A minibinder against a Mucilaginibacter 4'-phosphopantetheinyl transferase superfamily protein

Starting design: MIDLTGLSPREQYARALKEMQRNGFASYFNEFAKRFARERGVSMSDDAAAKKMVDEFVKFFYLN

Target, possibly one domain of the full protein: MISTGNDVVSLSAIDITRTKLPNFYSKILSTPESVLYNEAVAATLPFENFVWLLWSIKESAYKYLQRINPELIFTPVMVVGDQLQVPYDYKPTAFGKNELSGAGFKDQLTFDTTVTFGQNTIYSKSLVYTDAIVTVVHSSKNFEDTFWGIKWIDNTDNENQSAVVREFLLDNLHKLCGLDNITISKNRNAIPVLLKGSEETDIPISLSHHGHFVAYSFQHF

The predicted pose of the binder on its target:
């Protein structure tokens, strides 16, 4: 079964003071994951951004696995990131009021991890900006058929975030894959699905939004 | 800190969810509610269950 999962974090919308409290971040980071904030990572990210990077990885992984197993319960500390790799020559930059989409991340510098949850192993790639993090996961290290997008939006009302990310996904499905007569719905487990006419497609989709940012991912061969 | 004083159970649920959406924790809140419902054999459509779940979530999320 093919799946996808993504998560976006608006770094201007996080509570930095609360994130730095051990009682808070211990709900996100397991003890083994503390070693991931090594000298190389600390040179590129403040600790609060590292916490939210790991959150986005865990959220993305859960969304990926939930589509396969709807009975799965999200317990963040049980979703364990490992082997965090910072891209060579990484320079923190702002995403800003921009829009970007692509496939496979081949022209992007990504923070890469391996993620485990029970018997499942999946892989993550994250775009890390000074104002946003977007993470996408996949069942293999080969993201060639993994499509993704991130977009800044002015109106942060939840209804607008949801409407804009759906429009953003559908526009890119049309532009990149030539798909028409496509709508977004939810299945009986409240998981987003793509319909062609009235029939569910085999194209997995994932949608996320936070603050000024919306993001999508999908798998298509 | 979230303030739910004087709100009905439905309003408390809606405000808690809105706050978690703003903080980037909407999935965490929804899955907490799903686990609460499963473990207790209740539905979040029941106002008393929803209020109890929100009270426990706020305690877990803000106070522990």
């Amino acid at each position: 079964m093919i799946s996808t999962g993504n998560d976006v974090v608006s770094l201007s919308a996080i509570d930095i003071t609360r994130t730095k409290l051990p009682n808070f971040y211990s709900k996100i980071l397991s003890t083994p994951e503390s070693v991931l904030y090594n000298e190389a990572v600390a040179a590129t990210l403040p600790f609060e951004n590292f916490v939210w990077l790991l959150w986005s990885i865990k959220e993305s992984a859960y969304k990926y696995l939930q589509r396969i197993n709807p009975e799965l319960i999200f317990t963040p500390v049980m979703v364990v990131g490992d082997q965090l790799q910072v891209p060579y020559d990484y320079k923190p930059t702002a995403f800003g009021k921009n829009e970007l989409s692509g496939a496979g991340f081949k022209d992007q510098l990504t923070f890469d991890t391996t993620v485990t949850f029970g018997q499942n192993t999946i892989y993550s790639k994250s775009l890390v900006y000074t104002d946003a993090i977007v993470t996408v996961v996949h069942s293999s290290k080969n993201f060639e058929d993994t499509f993704w997008g991130i977009k800044w939006i002015d109106n942060t009302d939840n209804e607008n975030q949801s409407a804009v990310v759906r429009e953003f996904l559908l526009d890119n499905l049309h532009k990149l894959c030539g798909l028409d007569n496509i709508t977004i719905s939810k299945n009986r487990n409240a998981i987003p699905v793509l319909l062609k006419g009235s029939e569910e497609t085999d194209i997995p989709i994932s949608l996320s939004h936070h603050g000024h940012f919306v993001a999508y991912s999908f798998q298509h061969f | 800190m979230i303030d739910l004083t004087g709100l009905s159970p439905r309003e408390q649920y809606a405000r808690a969810l809105k706050e978690m959406q703003r903080n980037g924790f909407a999935s965490y809140f929804n899955e907490f509610a799903k686990r609460f419902a499963r473990e207790r054999g209740v539905s979040m459509s029941d106002d008393a269950a929803a209020k109890k779940m929100v009270d426990e979530f706020v305690k877990f999320f803000y106070l522990n």

The starting design, a 64-residue minibinder, met the target mainly through its second helix. There F25 and Y28 lay against a largely aromatic surface around target W55, while S27, E31 and R38 made polar contacts. The end of the first helix approached target H210, and the third helix rested on target R18, F24 and K27. All structures and effects described here were predicted by a model, and none was tested experimentally.

(1) The mutation F61D replaced a third-helix phenylalanine that lay against target R18 and F24 and hydrogen-bonded to R18 through its backbone. In this mutant, predicted recognition of the target was poorer. No reliable bound arrangement emerged, probably because a small, charged aspartate could not cover the surface as the ring had.

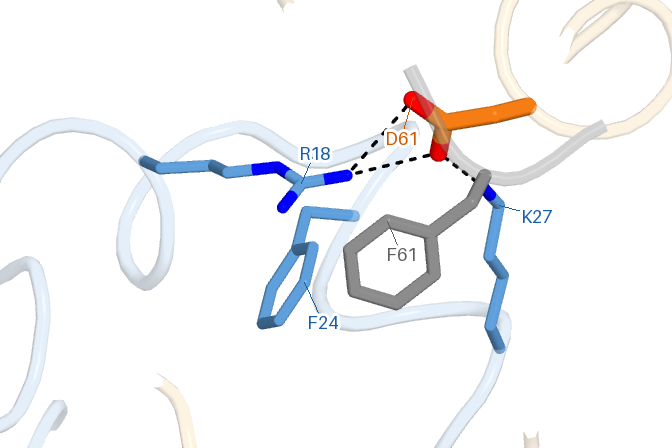
F61D, with the old side chain in gray, the new in orange, and target R18, F24 and K27 in blue. Here and below, any dashes link polar atoms that lie close in one sampled model; the description keeps to bonds found in a majority of the models.

(2) N64R altered the binder's last residue, whose backbone hydrogen-bonded to target K27. The mutation pushed predicted binding downward. The mutant could not be placed with confidence, so repulsion between the arginine and that lysine was only a possible explanation.

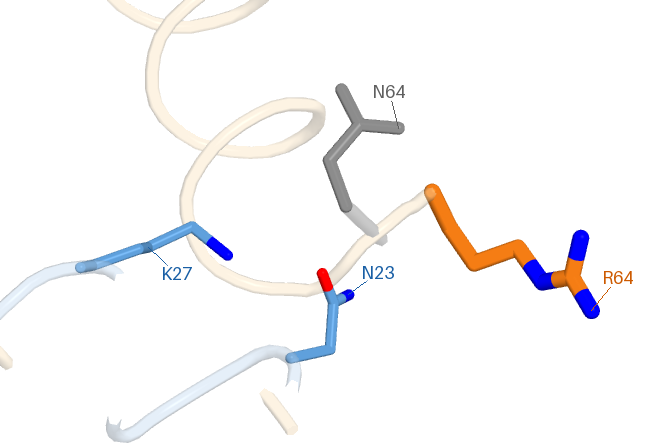
N64R laid onto the parent's pose, near target N23 and K27.

(3) R22M removed a charge from the first helix, at a residue whose backbone bonded to target H210. It was predicted to be a neutral change, and the parent sequence stood. Methionine kept the bond, which required no particular side chain.

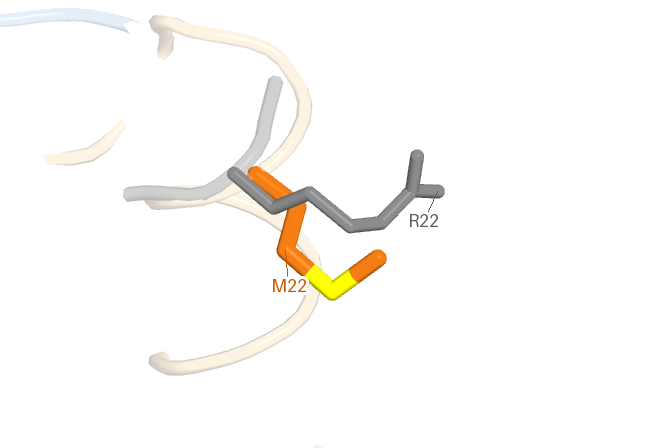
R22M, with no target residue close enough to be drawn.

(4) N23A shortened a first-helix residue that only grazed target W52 and H210. The prediction was for far better binding, and the mutant became the parent sequence. Alanine touched the same residues just as lightly, so the contacts did not explain the gain, although its preference for helices may have contributed.

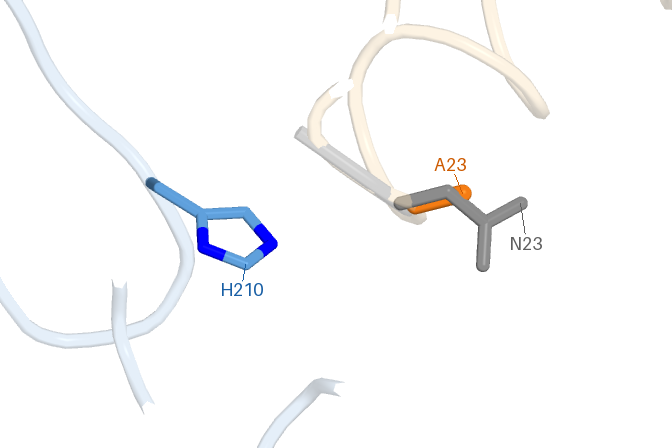
N23A beside target H210.

(5) F25M exchanged the second-helix ring that nestled among target F24, I28, W52 and W55. Modelled binding improved, and the mutation was carried forward. Methionine met the same partners, while binder F61 gained contact with target K27 and the backbone of binder N64 bonded to target N23. A flexible nonpolar chain may have fitted this pocket more comfortably than a rigid ring.

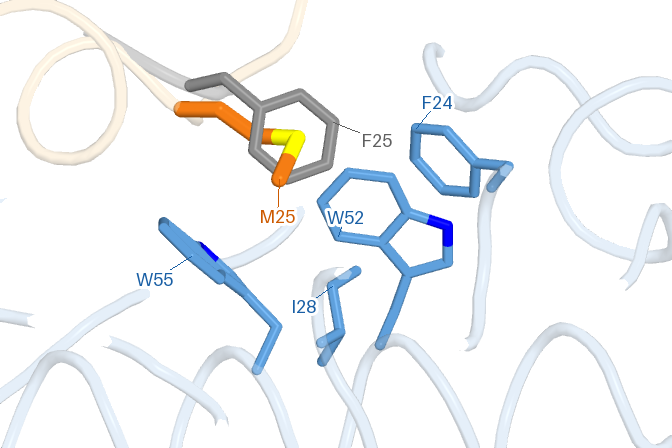
F25M among target F24, I28, W52 and W55.

(6) E31G removed a second-helix side chain that lay against target Y62 and F74, hydrogen-bonding to the former and to the backbone of the latter. Predicted recognition was better, and G31 joined the parent sequence. Glycine only brushed target I73 and F74, and binder Y28 lost a bond to the backbone of target K27. The cost of burying a large, charged glutamate had perhaps outweighed its hydrogen bonds.

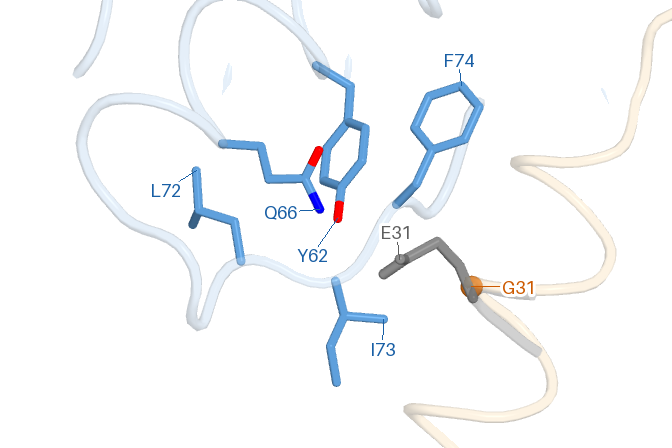
E31G with target Y62, Q66, L72, I73 and F74.

(7) G24W put tryptophan in the loop between the first two helices, where the glycine backbone bonded to target W55. This drove predicted binding sharply downward, and glycine stayed. The model found no dependable complex. The turn probably lacked room for an indole ring, or needed backbone angles that glycine adopts most easily.

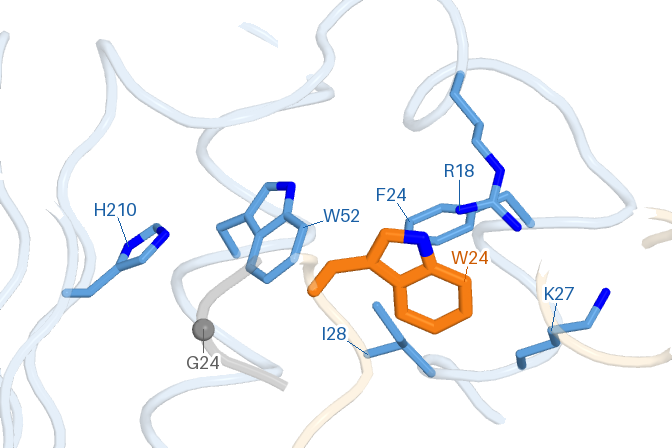
G24W laid onto the parent's pose, among target R18, F24, K27, I28, W52 and H210.

(8) Y28S trimmed a second-helix tyrosine that leaned on target K27, W55 and P76. The mutant was predicted to be a worse binder and was set aside. Serine scarcely reached target W55, F74 and P76, and binder F61 lost contact with target K27. The broad ring had apparently filled space that serine could not.

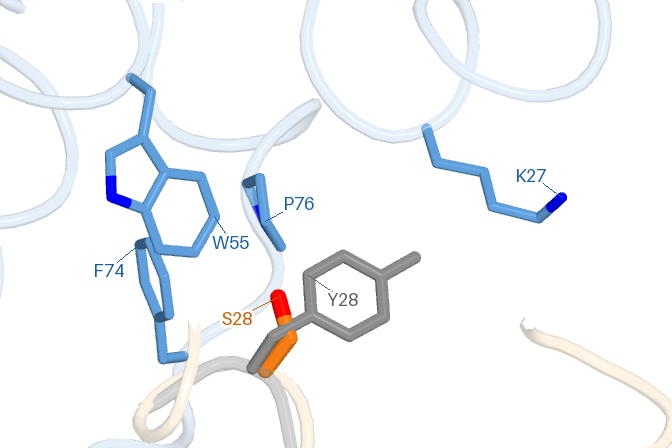
Y28S with target K27, W55, F74 and P76.

(9) A23N restored asparagine where the alanine backbone by now bonded to target H210. The prediction showed little difference, and alanine remained. Asparagine lost that bond and only skimmed target W52 and H210. The large earlier effect thus seemed to depend on the surrounding sequence, which had since acquired F25M/E31G.

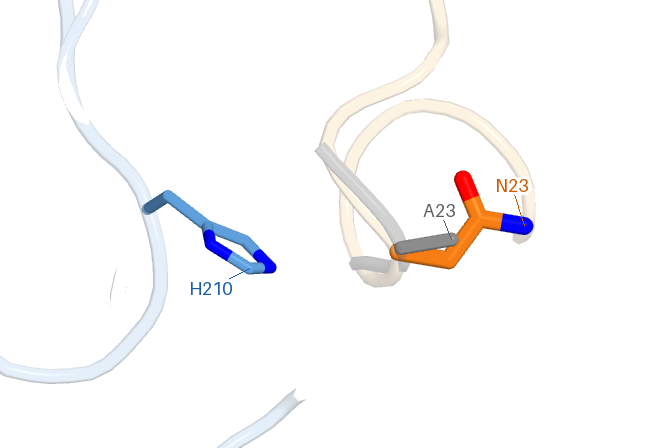
A23N beside target H210.

(10) S27I replaced a second-helix serine that hydrogen-bonded to target E59 and touched both it and target F74. Computed binding remained comparable, and serine was kept. Isoleucine lay against target W55, E59, Y62 and F74, and binder Y28 regained its bond to the backbone of target K27. Wider packing may have offset the loss of serine's hydrogen bond.

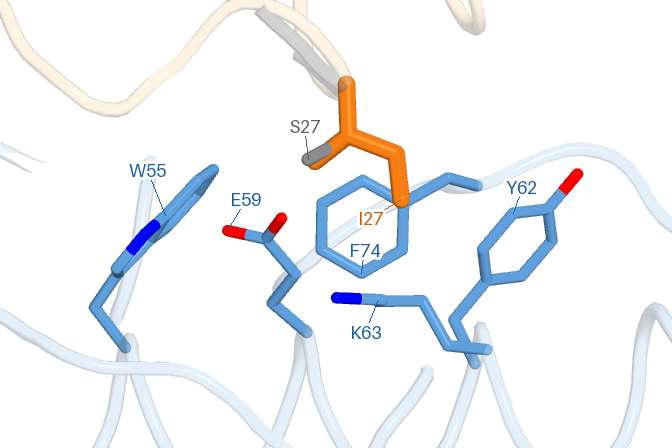
S27I with target W55, E59, Y62, K63 and F74.

(11) S27E put an acid in place of the same serine, the partner of target E59. Predicted recognition was intact, without a gain. Glutamate still touched target E59 and F74 but brought like charges together. The contacts did not explain why this was tolerated.

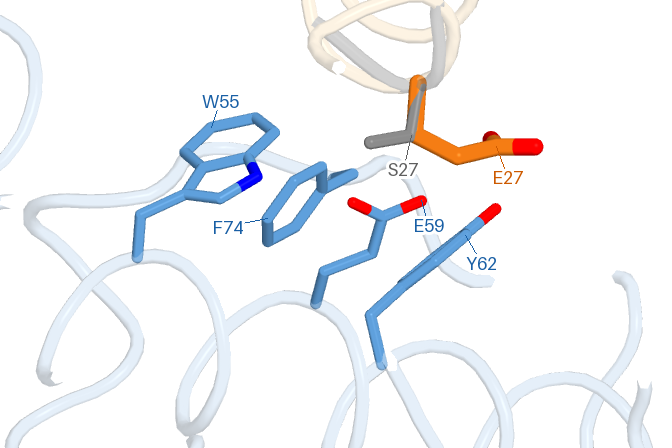
S27E with target W55, E59, Y62 and F74.

(12) S27R gave that serine's place beside target E59 and F74 to a positive residue. This moved predicted binding essentially nowhere, and the parent sequence stood. Arginine formed a salt bridge with target E59 and touched target Y62, K63 and F74. Binder Y28 regained its bond to target K27, but binder A23 lost its bond to target H210. That loss and the like charge of target K63 may have cancelled any benefit.

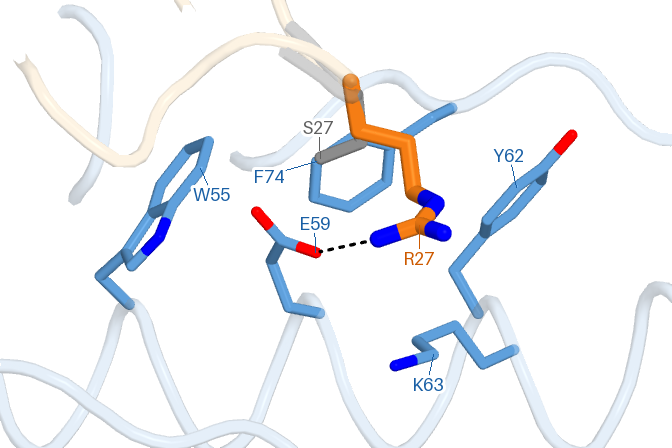
S27R with target W55, E59, Y62, K63 and F74.

(13) F60K replaced a third-helix ring that rested on target K27. The model rated it a neutral change, and it was not retained. A backbone hydrogen bond to the same target lysine took the place of the packing, suggesting that this ring was dispensable.

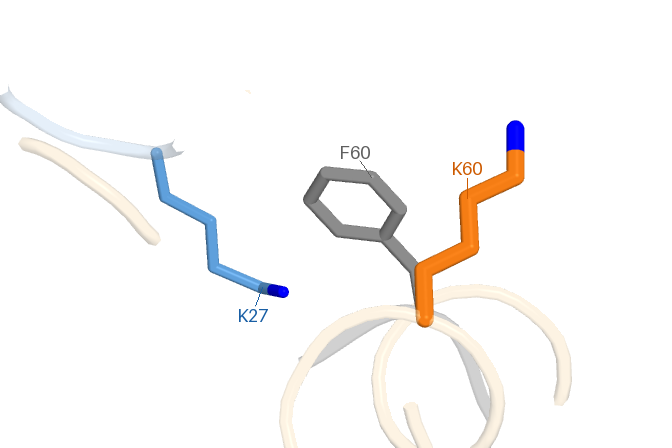
F60K beside target K27.

(14) G31S added a small side chain where glycine made glancing contact with target I73 and F74. No real difference was predicted, and glycine stayed. Serine touched target F74 and bonded to its backbone, and binder Y28 again bonded to target K27. The site appeared to accept a small, neutral residue more readily than glutamate.

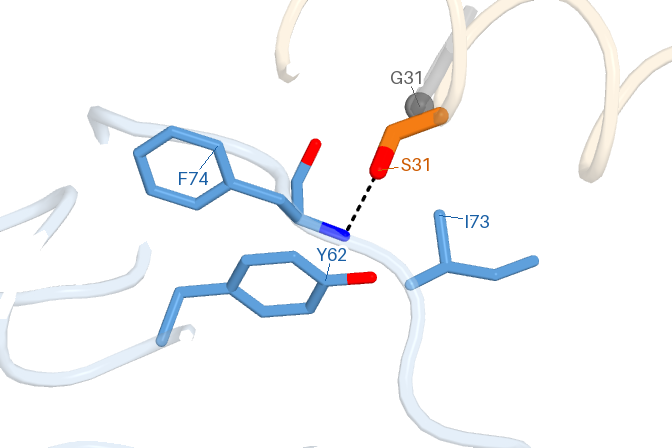
G31S with target Y62, I73 and F74.

(15) Q21Y changed a first-helix glutamine that hardly reached target N158 and H210. Expected binding remained comparable, leaving the parent sequence unchanged. Tyrosine engaged those residues no more closely, presumably because the position lay at the rim of the interface.

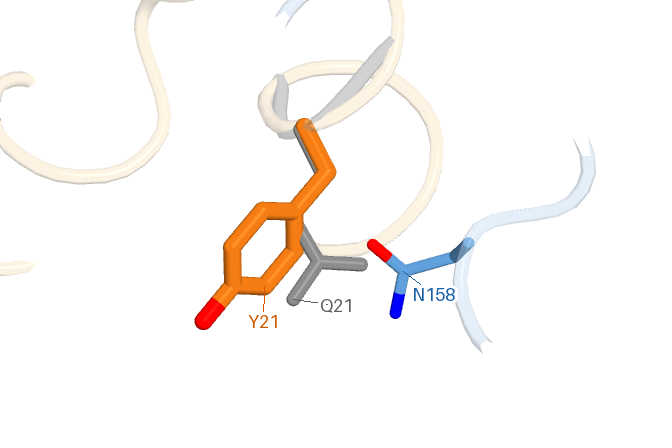
Q21Y near target N158.

(16) R22H substituted histidine for the arginine whose backbone bonded to target H210. Predicted recognition was much the same, and arginine was kept. The bond persisted as it had with methionine, again suggesting that the main chain mattered more here than the side chain.

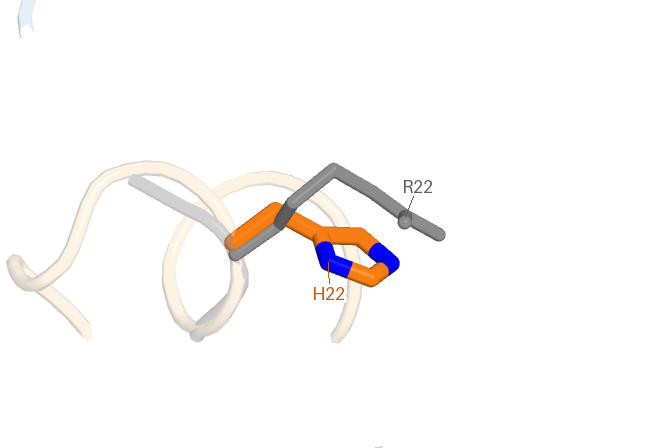
R22H, with no target residue near enough to be shown.

The best design of the series carried N23A/F25M/E31G. It was predicted to bind far better than the starting design, and its interface was modelled with confidence.

Final sequence: MIDLTGLSPREQYARALKEMQRAGMASYFNGFAKRFARERGVSMSDDAAAKKMVDEFVKFFYLN

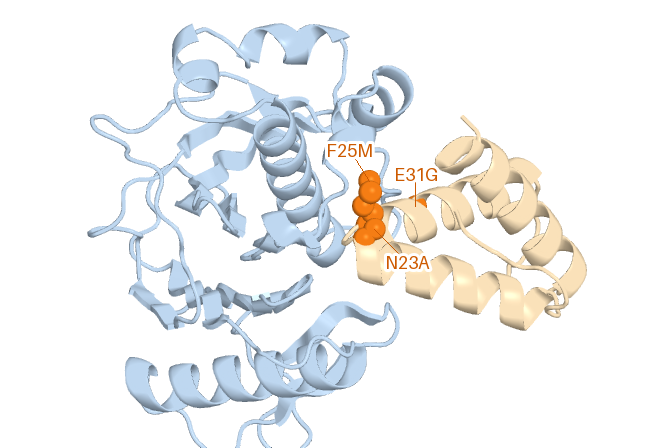
The final complex, with the target in pale blue, the binder in pale orange and the side chains that differ from the start as orange spheres.

Against this target, the predictions favored a binder anchored by nonpolar packing. Methionine at binder position 25 suited the pocket of target F24, I28, W52 and W55, a broad ring at 28 covered target K27, W55 and P76, and phenylalanine at 61 met target R18, F24 and K27. Small residues were favored nearby: glycine at 24, glycine or serine at 31 and, depending on the background, alanine at 23.

Polar contacts bordered this core in the final model. Binder K34 bonded to the backbone of target P70 and L72, binder R35 bonded to target T75, and binder R38 formed a salt bridge with target E71, although no mutant tested their worth. Binder positions 21, 22, 27 and 60 tolerated every substitution tried, and even a new salt bridge from 27 brought no predicted advantage. The predictions disfavored tryptophan at 24, serine at 28, an acidic residue at 31 or 61, and arginine at 64.